Researcher: Which surface of the target, a viral MORN repeat-containing protein, does this 68-residue minibinder cover?

The target sequence is MTTKTIEIDWAPRRPKCRYTEVDGMRTGDFTEWWDNRQVKTKCTYRDGQLDGAYTEWWPDGCKRAEYVYSNGVRDGPATIYHRSGLPESTRVYVAGKLHGEYHEWWQNGNKRVECTYADDLRDGPYKSWHASGGVFVETNYRAGFDHGVRVMRNVDGMLLWHSRYIDGKKVEELIKTTSGTR

The starting binder is RKLKFPGGDDDFSDIDVDGNSEESIESLRKLIEAYRKAPRAKRAILRDKIDELYGAGIQYPELLAQLR

Predicted starting complex, target first:
């Protein structure tokens, strides 16, 4: 068993990254820094693969993203952040694929998207909002395809589009708004 | 402003949608081309993002008609 700690520097006493190898494979904590000494990436490895918590930061120290890895792939919850520190999105991975609830927020904290994924594909109800808080799109998906009624509204709540789909094919256009020249 | 899509971290990060210039129109043309080339199950994601960025056809109605 051969264990060694590796450090690569931007300059003397200013580390760029640090990690441990066991028998030539990354194992344990990995840390990467910006050239201003702020942490850029912190994660863990097992047998050369990402395994455990994985966090990224911007150069000013604000979190950028959090993931959980298992055996080299994303597996668990993930959060992406706006530069303000508020969540931009949350999602769930199972064996490297999106599976479960998915949420997005605008930078002002208002809801932006709510939907569900199954095996990397949108599946189930979908809703989105304008940044001002009004509903934008309500629809449904089945295995990544439009399925069911799709409604779209402008910021004032005026109906722009009302259609129905079956397995990705538009089967009815129930309301047709004026041209997009408002 | 940078674009990111679920399930992928690369994307259309160089797209400038705030401009009312030829650059903004060219970005839209690239997005429509990506939409046309996308696997059928992923087209709805691109359409929804394009609609969000360009005001559901308000800004460029003839180009965005291709999403309908």
């Amino acid at each position: 068993m051969t264990t060694k700690t590796i450090e690569i520097d931007w300059a003397p006493r200013r580390p760029k990254c640090r990690y441990t190898e066991v028998d030539g494979m990354r194992t344990g904590d990995f840390t990467e820094w910006w050239d201003n000494r702020q942490v850029k990436t912190k994660c863990t490895y097992r047998d050369g693969q990402l395994d455990g918590a994985y966090t990224e930061w911007w150069p000013d120290g604000c979190k950028r993203a959090e993931y959980v890895y298992s055996n080299g792939v994303r597996d668990g919850p993930a959060t992406i952040y706006h530069r303000s520190g508020l969540p931009e999105s949350t999602r769930v991975y199972v064996a490297g694929k999106l599976h479960g609830e998915y949420h997005e927020w605008w930078q002002n904290g208002n809801k932006r998207v709510e939907c569900t994924y199954a095996d990397d594909l949108r599946d189930g109800p979908y809703k989105s909002w304008h940044a001002s808080g009004g509903v934008f799109v309500e629809t449904n998906y089945r295995a990544g395809f439009d399925h069911g009624v799709r409604v779209m509204r402008n910021v004032d709540g005026m109906l722009l589009w009302h259609s129905r789909y079956i397995d990705g094919k538009k089967v009815e256009e129930l309301i047709k708004t004026t041209s997009g020249t408002r | 402003r940078k674009l990111k899509f679920p399930g992928g971290d690369d994307d259309f990060s160089d797209i400038d949608v705030d401009g009312n210039s030829e650059e903004s129109i060219e970005s839209l043309r690239k997005l429509i081309e990506a939409y046309r080339k996308a696997p059928r199950a992923k087209r709805a994601i691109l359409r929804d993002k394009i609609d969000e960025l360009y005001g559901a056809g308000i800004q460029y109605p003839e180009l965005l008609a291709q999403l309908r």

Modeller: It covers a stretch of strands and loops rich in aromatic residues and arginines, mainly with its second helix. All structures and outcomes here are predictions, and none is a measurement.

Researcher: What does G55A do?

Modeller: The binder's Gly55, in helix 2, has no lasting target contact. The variant ranks better and becomes the working design. The binder shifts, and Ala55 rests against the target's Phe136. The methyl probably helps by covering an aromatic surface, and alanine also favors a helix more than glycine does.

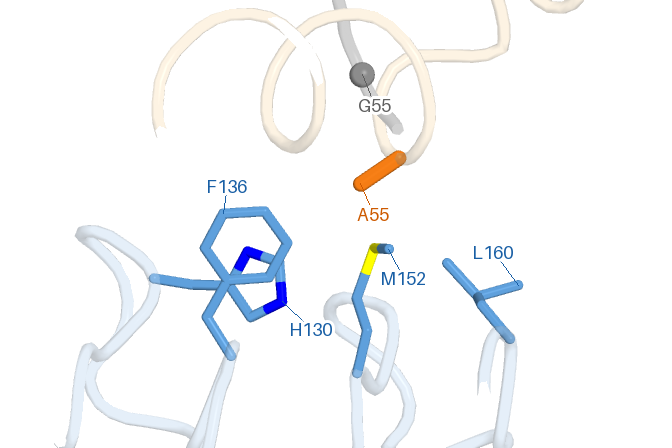
G55A near target Phe136 and Met152, with the old side chain gray, the new one orange and target residues blue. Each close-up shows one of several predicted models, with close polar atoms joined by dashes; the text goes by what most predictions agree on, which may be fewer bonds.

Researcher: And R1W with R40M?

Modeller: The binder's Arg1 lies near the like-charged target Arg112, while its Arg40 touches target Leu121 and Phe145 and hydrogen-bonds to Ala143's backbone. Predicted affinity is about the same, so neither mutation is kept. Trp1 finds no steady partner, and Met40 meets target Gly144 and Phe145. Gains and losses may cancel.

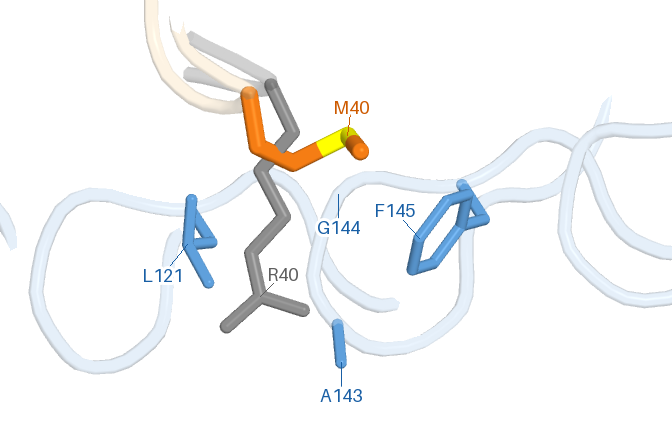
R40M beside target Leu121, Ala143, Gly144 and Phe145.

Researcher: What about F5E?

Modeller: Phe5, in a binder loop, only grazes target Arg91. The ranking hardly moves, and Phe5 stays. Glutamate makes no stable contact, and the binder's neighboring Pro6 loses contacts as the pose shifts, suggesting that this stretch contributes little.

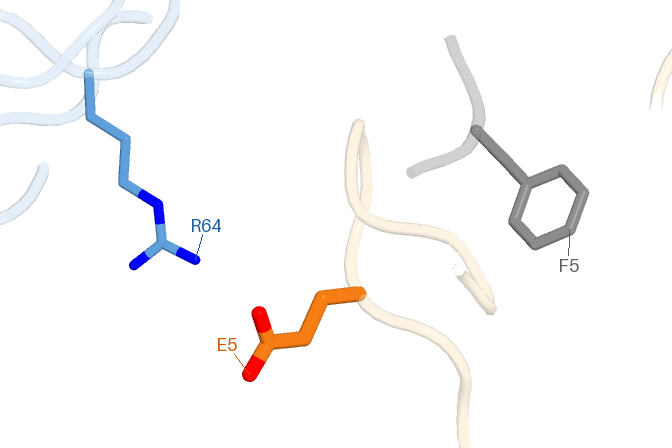
F5E near target Arg64, with the old binder laid onto the new pose.

Researcher: How does A55I fare?

Modeller: The binder's Ala55 sits against target Phe136. The predicted effect is neutral, so alanine remains. Isoleucine also reaches target Asn154 and Leu160, and in the shifted pose binder Asp11 gains contacts while Pro6 loses some. Touching more of the target need not improve a design.

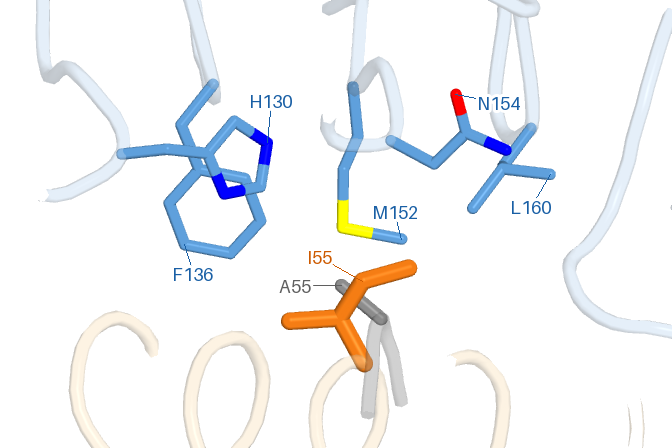
A55I among target Phe136, Asn154 and Leu160.

Researcher: And I45V together with Y54L?

Modeller: In helix 2, Ile45 brushes target Tyr117 and Arg122, and Tyr54 lies against target Met152, Leu160 and Trp161. This variant ranks level with the working design and is set aside. Val45 stays marginal, while Leu54 retains the Met152 and Trp161 contacts, perhaps enough nonpolar packing to replace the ring.

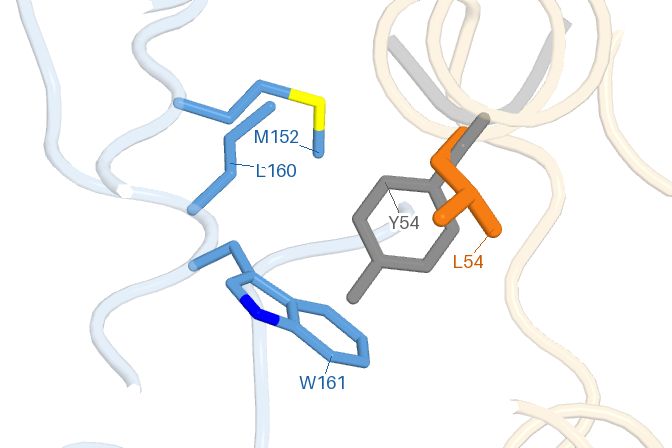
Y54L beside target Met152, Leu160 and Trp161.

Researcher: What happens with D51E?

Modeller: Asp51, in helix 2, forms a salt bridge with target Arg150 and nestles against Phe136 and Met152. The variant is a far poorer predicted binder and is dropped. It has no reliable pose, so its contacts are unknown. The charge is unchanged, which suggests that the site cannot accommodate the extra methylene.

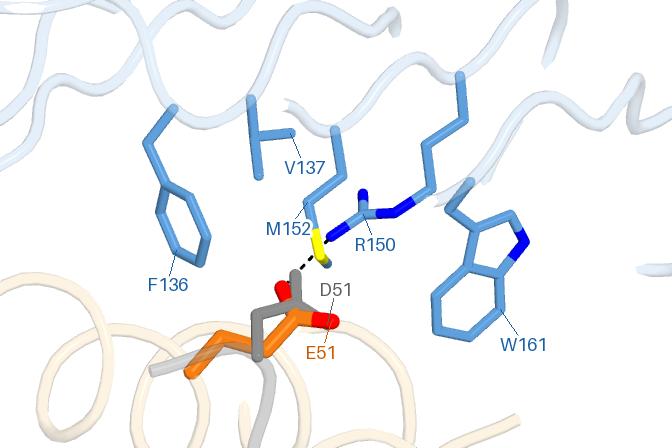
D51E with target Phe136, Arg150 and Met152.

Researcher: What about I45Y?

Modeller: The binder's Ile45 only skims target Tyr117 and Arg122. Predicted affinity is essentially unchanged, and isoleucine stays. Tyrosine barely reaches Arg122, so the ring probably buries little extra surface.

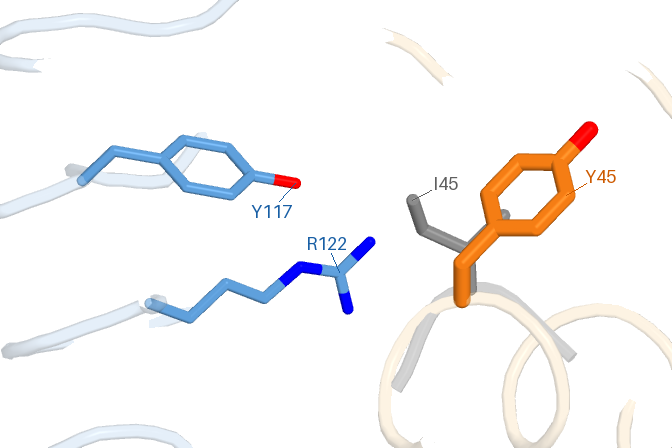
I45Y near target Tyr117 and Arg122.

Researcher: And N20F with R68Q?

Modeller: Both sit in binder loops: Asn20 has no steady partner, and Arg68 lightly touches target Tyr165, Gly168, Lys169 and Lys170. The variant is predicted to bind more tightly, and both mutations enter the working design. Neither new residue holds a target contact, but the pose shifts and binder Asp11 settles against target Trp161 and Tyr165. Removing a positive charge near lysines may help, though neither mutation can be credited alone.

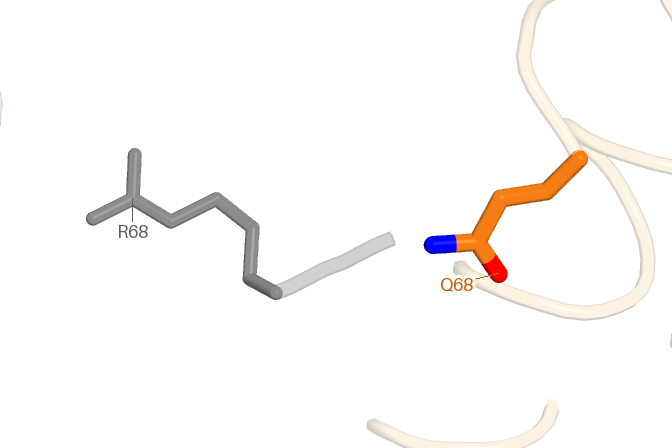
R68Q, with the old binder laid onto the new pose and no target residue close enough to draw.

Researcher: What does Y60F do?

Modeller: Tyr60, in helix 2, just reaches target Val155. The variant ranks about the same and is not kept. Phe60 has no persistent contact, so the hydroxyl seems dispensable.

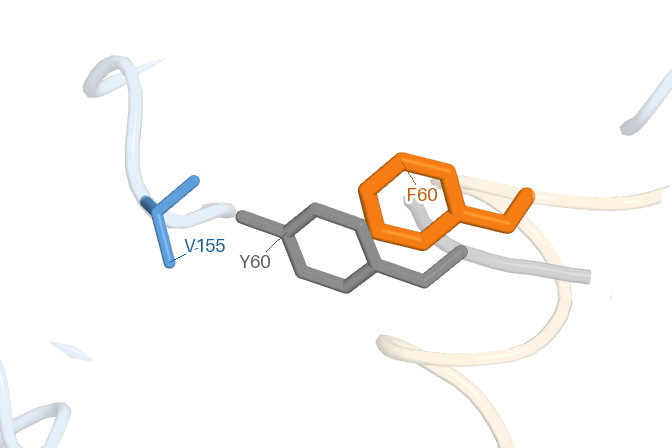
Y60F near target Val155.

Researcher: And R47F?

Modeller: Arg47, in helix 2, lies against target Arg150 despite their like charges. Predicted affinity is far lower, so arginine stays. Phe47 still meets Arg150, while binder Asp48 loses its packing against target Tyr126. These contacts do not readily explain so large a drop. In the starting design Arg47 paired with target Asp146, so the surroundings may favor a polar, positive side chain.

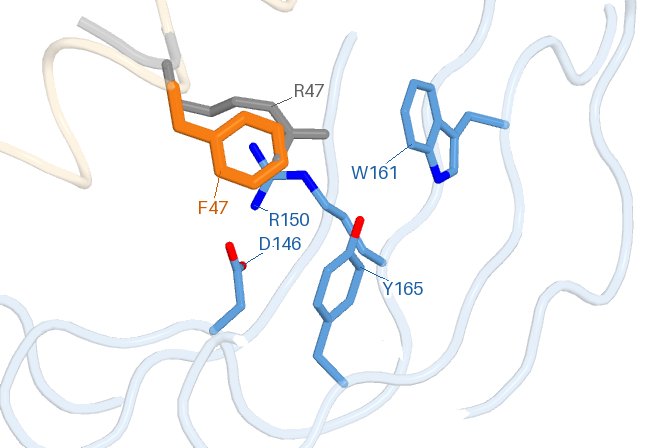
R47F among target Asp146, Arg150, Trp161 and Tyr165.

Researcher: How does P61A fare?

Modeller: Pro61, in helix 2, makes no regular contact with the target. The predicted effect is positive, and the working design takes the alanine. Ala61 only grazes target Ser179, but new hydrogen bonds link binder Asp18's backbone to that serine and binder Tyr54 to target Thr177's backbone. Proline disrupts helical hydrogen bonding, so replacing it may let the binder seat better.

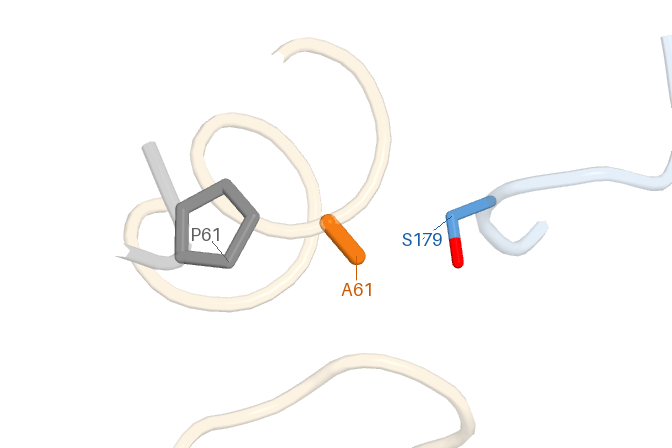
P61A near target Ser179, with the old binder laid onto the new pose.

Researcher: What about D14L with A44L?

Modeller: The backbone of Asp14, in a binder loop, hydrogen-bonds to target Lys176. Ala44, in helix 2, tucks against target Arg122 and Tyr141, its backbone bonding to that arginine. The pair ranks worse and is discarded. Leu14 has no steady contact, and Leu44 adds target Gly144 but loses the hydrogen bond. Binder Asp16, Asp18 and Asp48 also lose contacts. Either a disturbed loop or crowding at position 44 could be responsible.

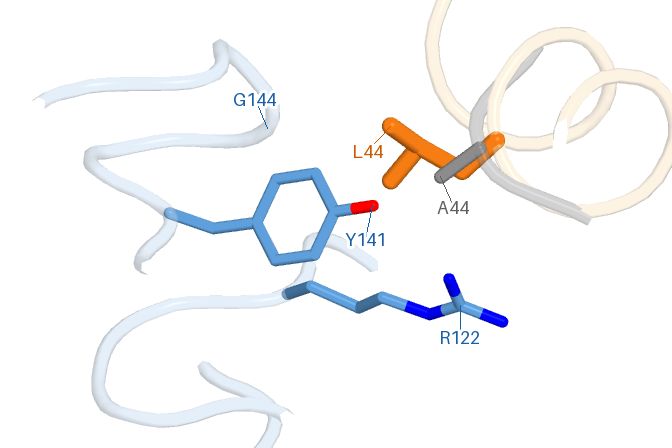
A44L beside target Arg122, Tyr141 and Gly144.

Researcher: And I45M?

Modeller: The binder's Ile45 still has only glancing contact with target Tyr117 and Arg122. The variant is a comparable predicted binder, leaving the working design unchanged. Methionine touches both just as lightly, consistent with a position at the rim.

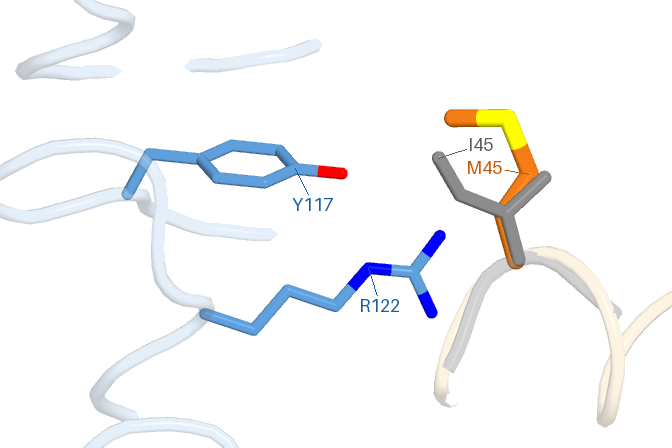
I45M near target Tyr117 and Arg122.

Researcher: What do R40V and A55L do together?

Modeller: Binder Arg40 covers target Leu121, Gly144 and Phe145 and bonds to Ala143's backbone, while binder Ala55 meets target Phe136. Predicted affinity holds steady, and neither is adopted. Val40 keeps the packing without the hydrogen bond, and Leu55 adds target His130 and Asn154. Binder Tyr54 loses its hydrogen bond, so the changes may offset each other.

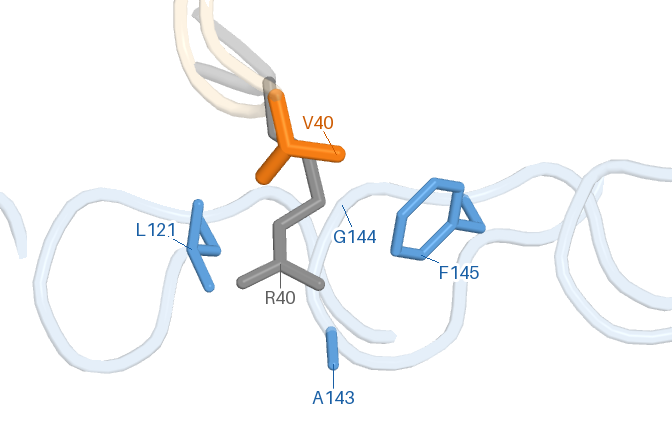
R40V beside target Leu121, Ala143, Gly144 and Phe145.

Researcher: And A55Y?

Modeller: Target Phe136 is the sole partner of binder Ala55. The ranking is much the same, so alanine stays. Tyrosine also reaches target His130, Asn154 and Leu160 and hydrogen-bonds to Val155's backbone, while binder Glu52 comes away from Phe136. There appears to be room here, but little reward for filling it.

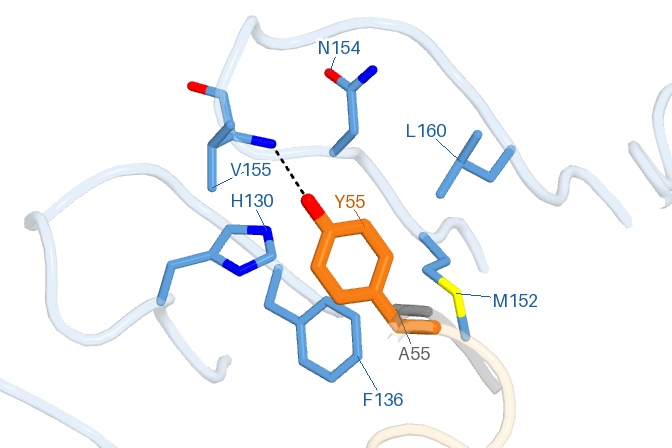
A55Y among target His130, Phe136, Asn154, Val155 and Leu160.

Researcher: What about I45Q?

Modeller: Binder Ile45 sits at the fringe of target Tyr117 and Arg122. The predicted effect is negligible, and the mutation is not carried forward. Gln45 hydrogen-bonds to Tyr117, while binder Arg40 loses its bond to target Ala143. An exposed hydrogen bond may gain little over bonding to water.

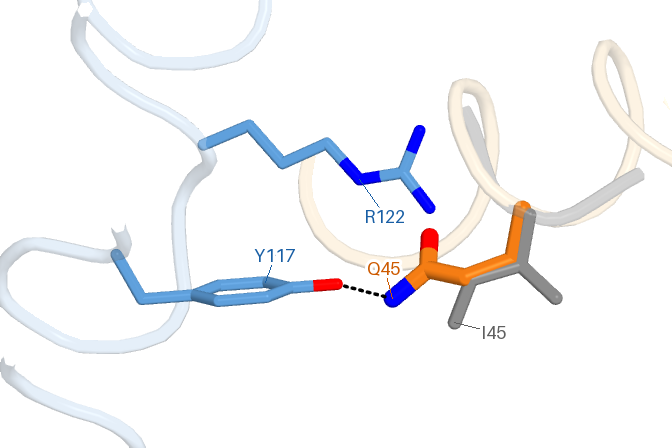
I45Q near target Tyr117 and Arg122.

Researcher: And D48M?

Modeller: Asp48, in helix 2, forms a salt bridge with target Arg122 and both touches and hydrogen-bonds to target Tyr126. The variant is predicted to bind far more weakly, so aspartate stays. Methionine keeps the Tyr126 packing but neither polar interaction, which probably accounts for the loss.

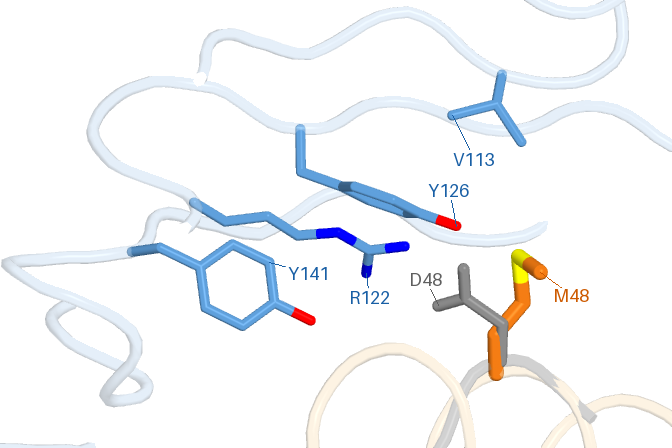
D48M among target Arg122, Tyr126 and Tyr141.

Researcher: Which design is best overall?

Modeller: The one carrying N20F, G55A, P61A and R68Q, which ranks far better than the start and has a confidently predicted interface.

Its sequence is RKLKFPGGDDDFSDIDVDGFSEESIESLRKLIEAYRKAPRAKRAILRDKIDELYAAGIQYAELLAQLQ

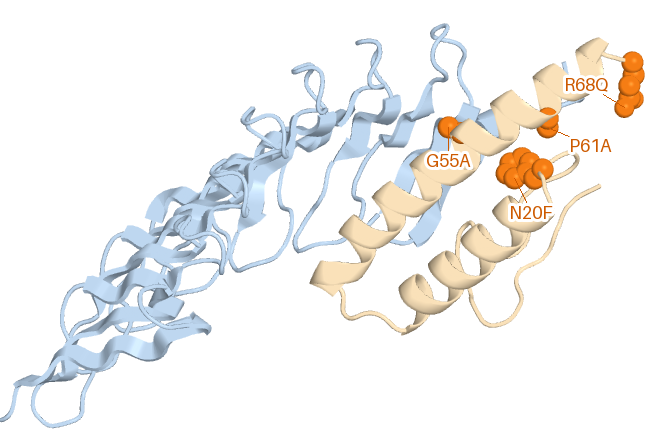
The final complex, with the target pale blue, the binder pale orange and side chains that differ from the start as orange spheres.

Researcher: So what does this target want from a binder?

Modeller: The predictions favor a helix that presents acids to the target's arginines: Asp48 to Arg122, Asp51 to Arg150 and Glu52, which no variant probes, to Arg112. Binder Arg47, Asp48 and Asp51 appear to carry the interface, with loop residues Asp11, Asp14, Asp16 and Asp18 adding contacts alongside.

They also favor alanine over glycine at binder position 55, where larger side chains bring no further gain, and over proline at 61. Phe20 and Gln68 are favored as a pair. Position 45 accepts varied chemistry, and positions 40 and 54 seem to tolerate substitutes that preserve nonpolar packing. The changes to avoid are hydrophobic replacements like R47F and D48M, lengthening Asp51 even with its charge intact, and placing leucines at 14 and 44 together.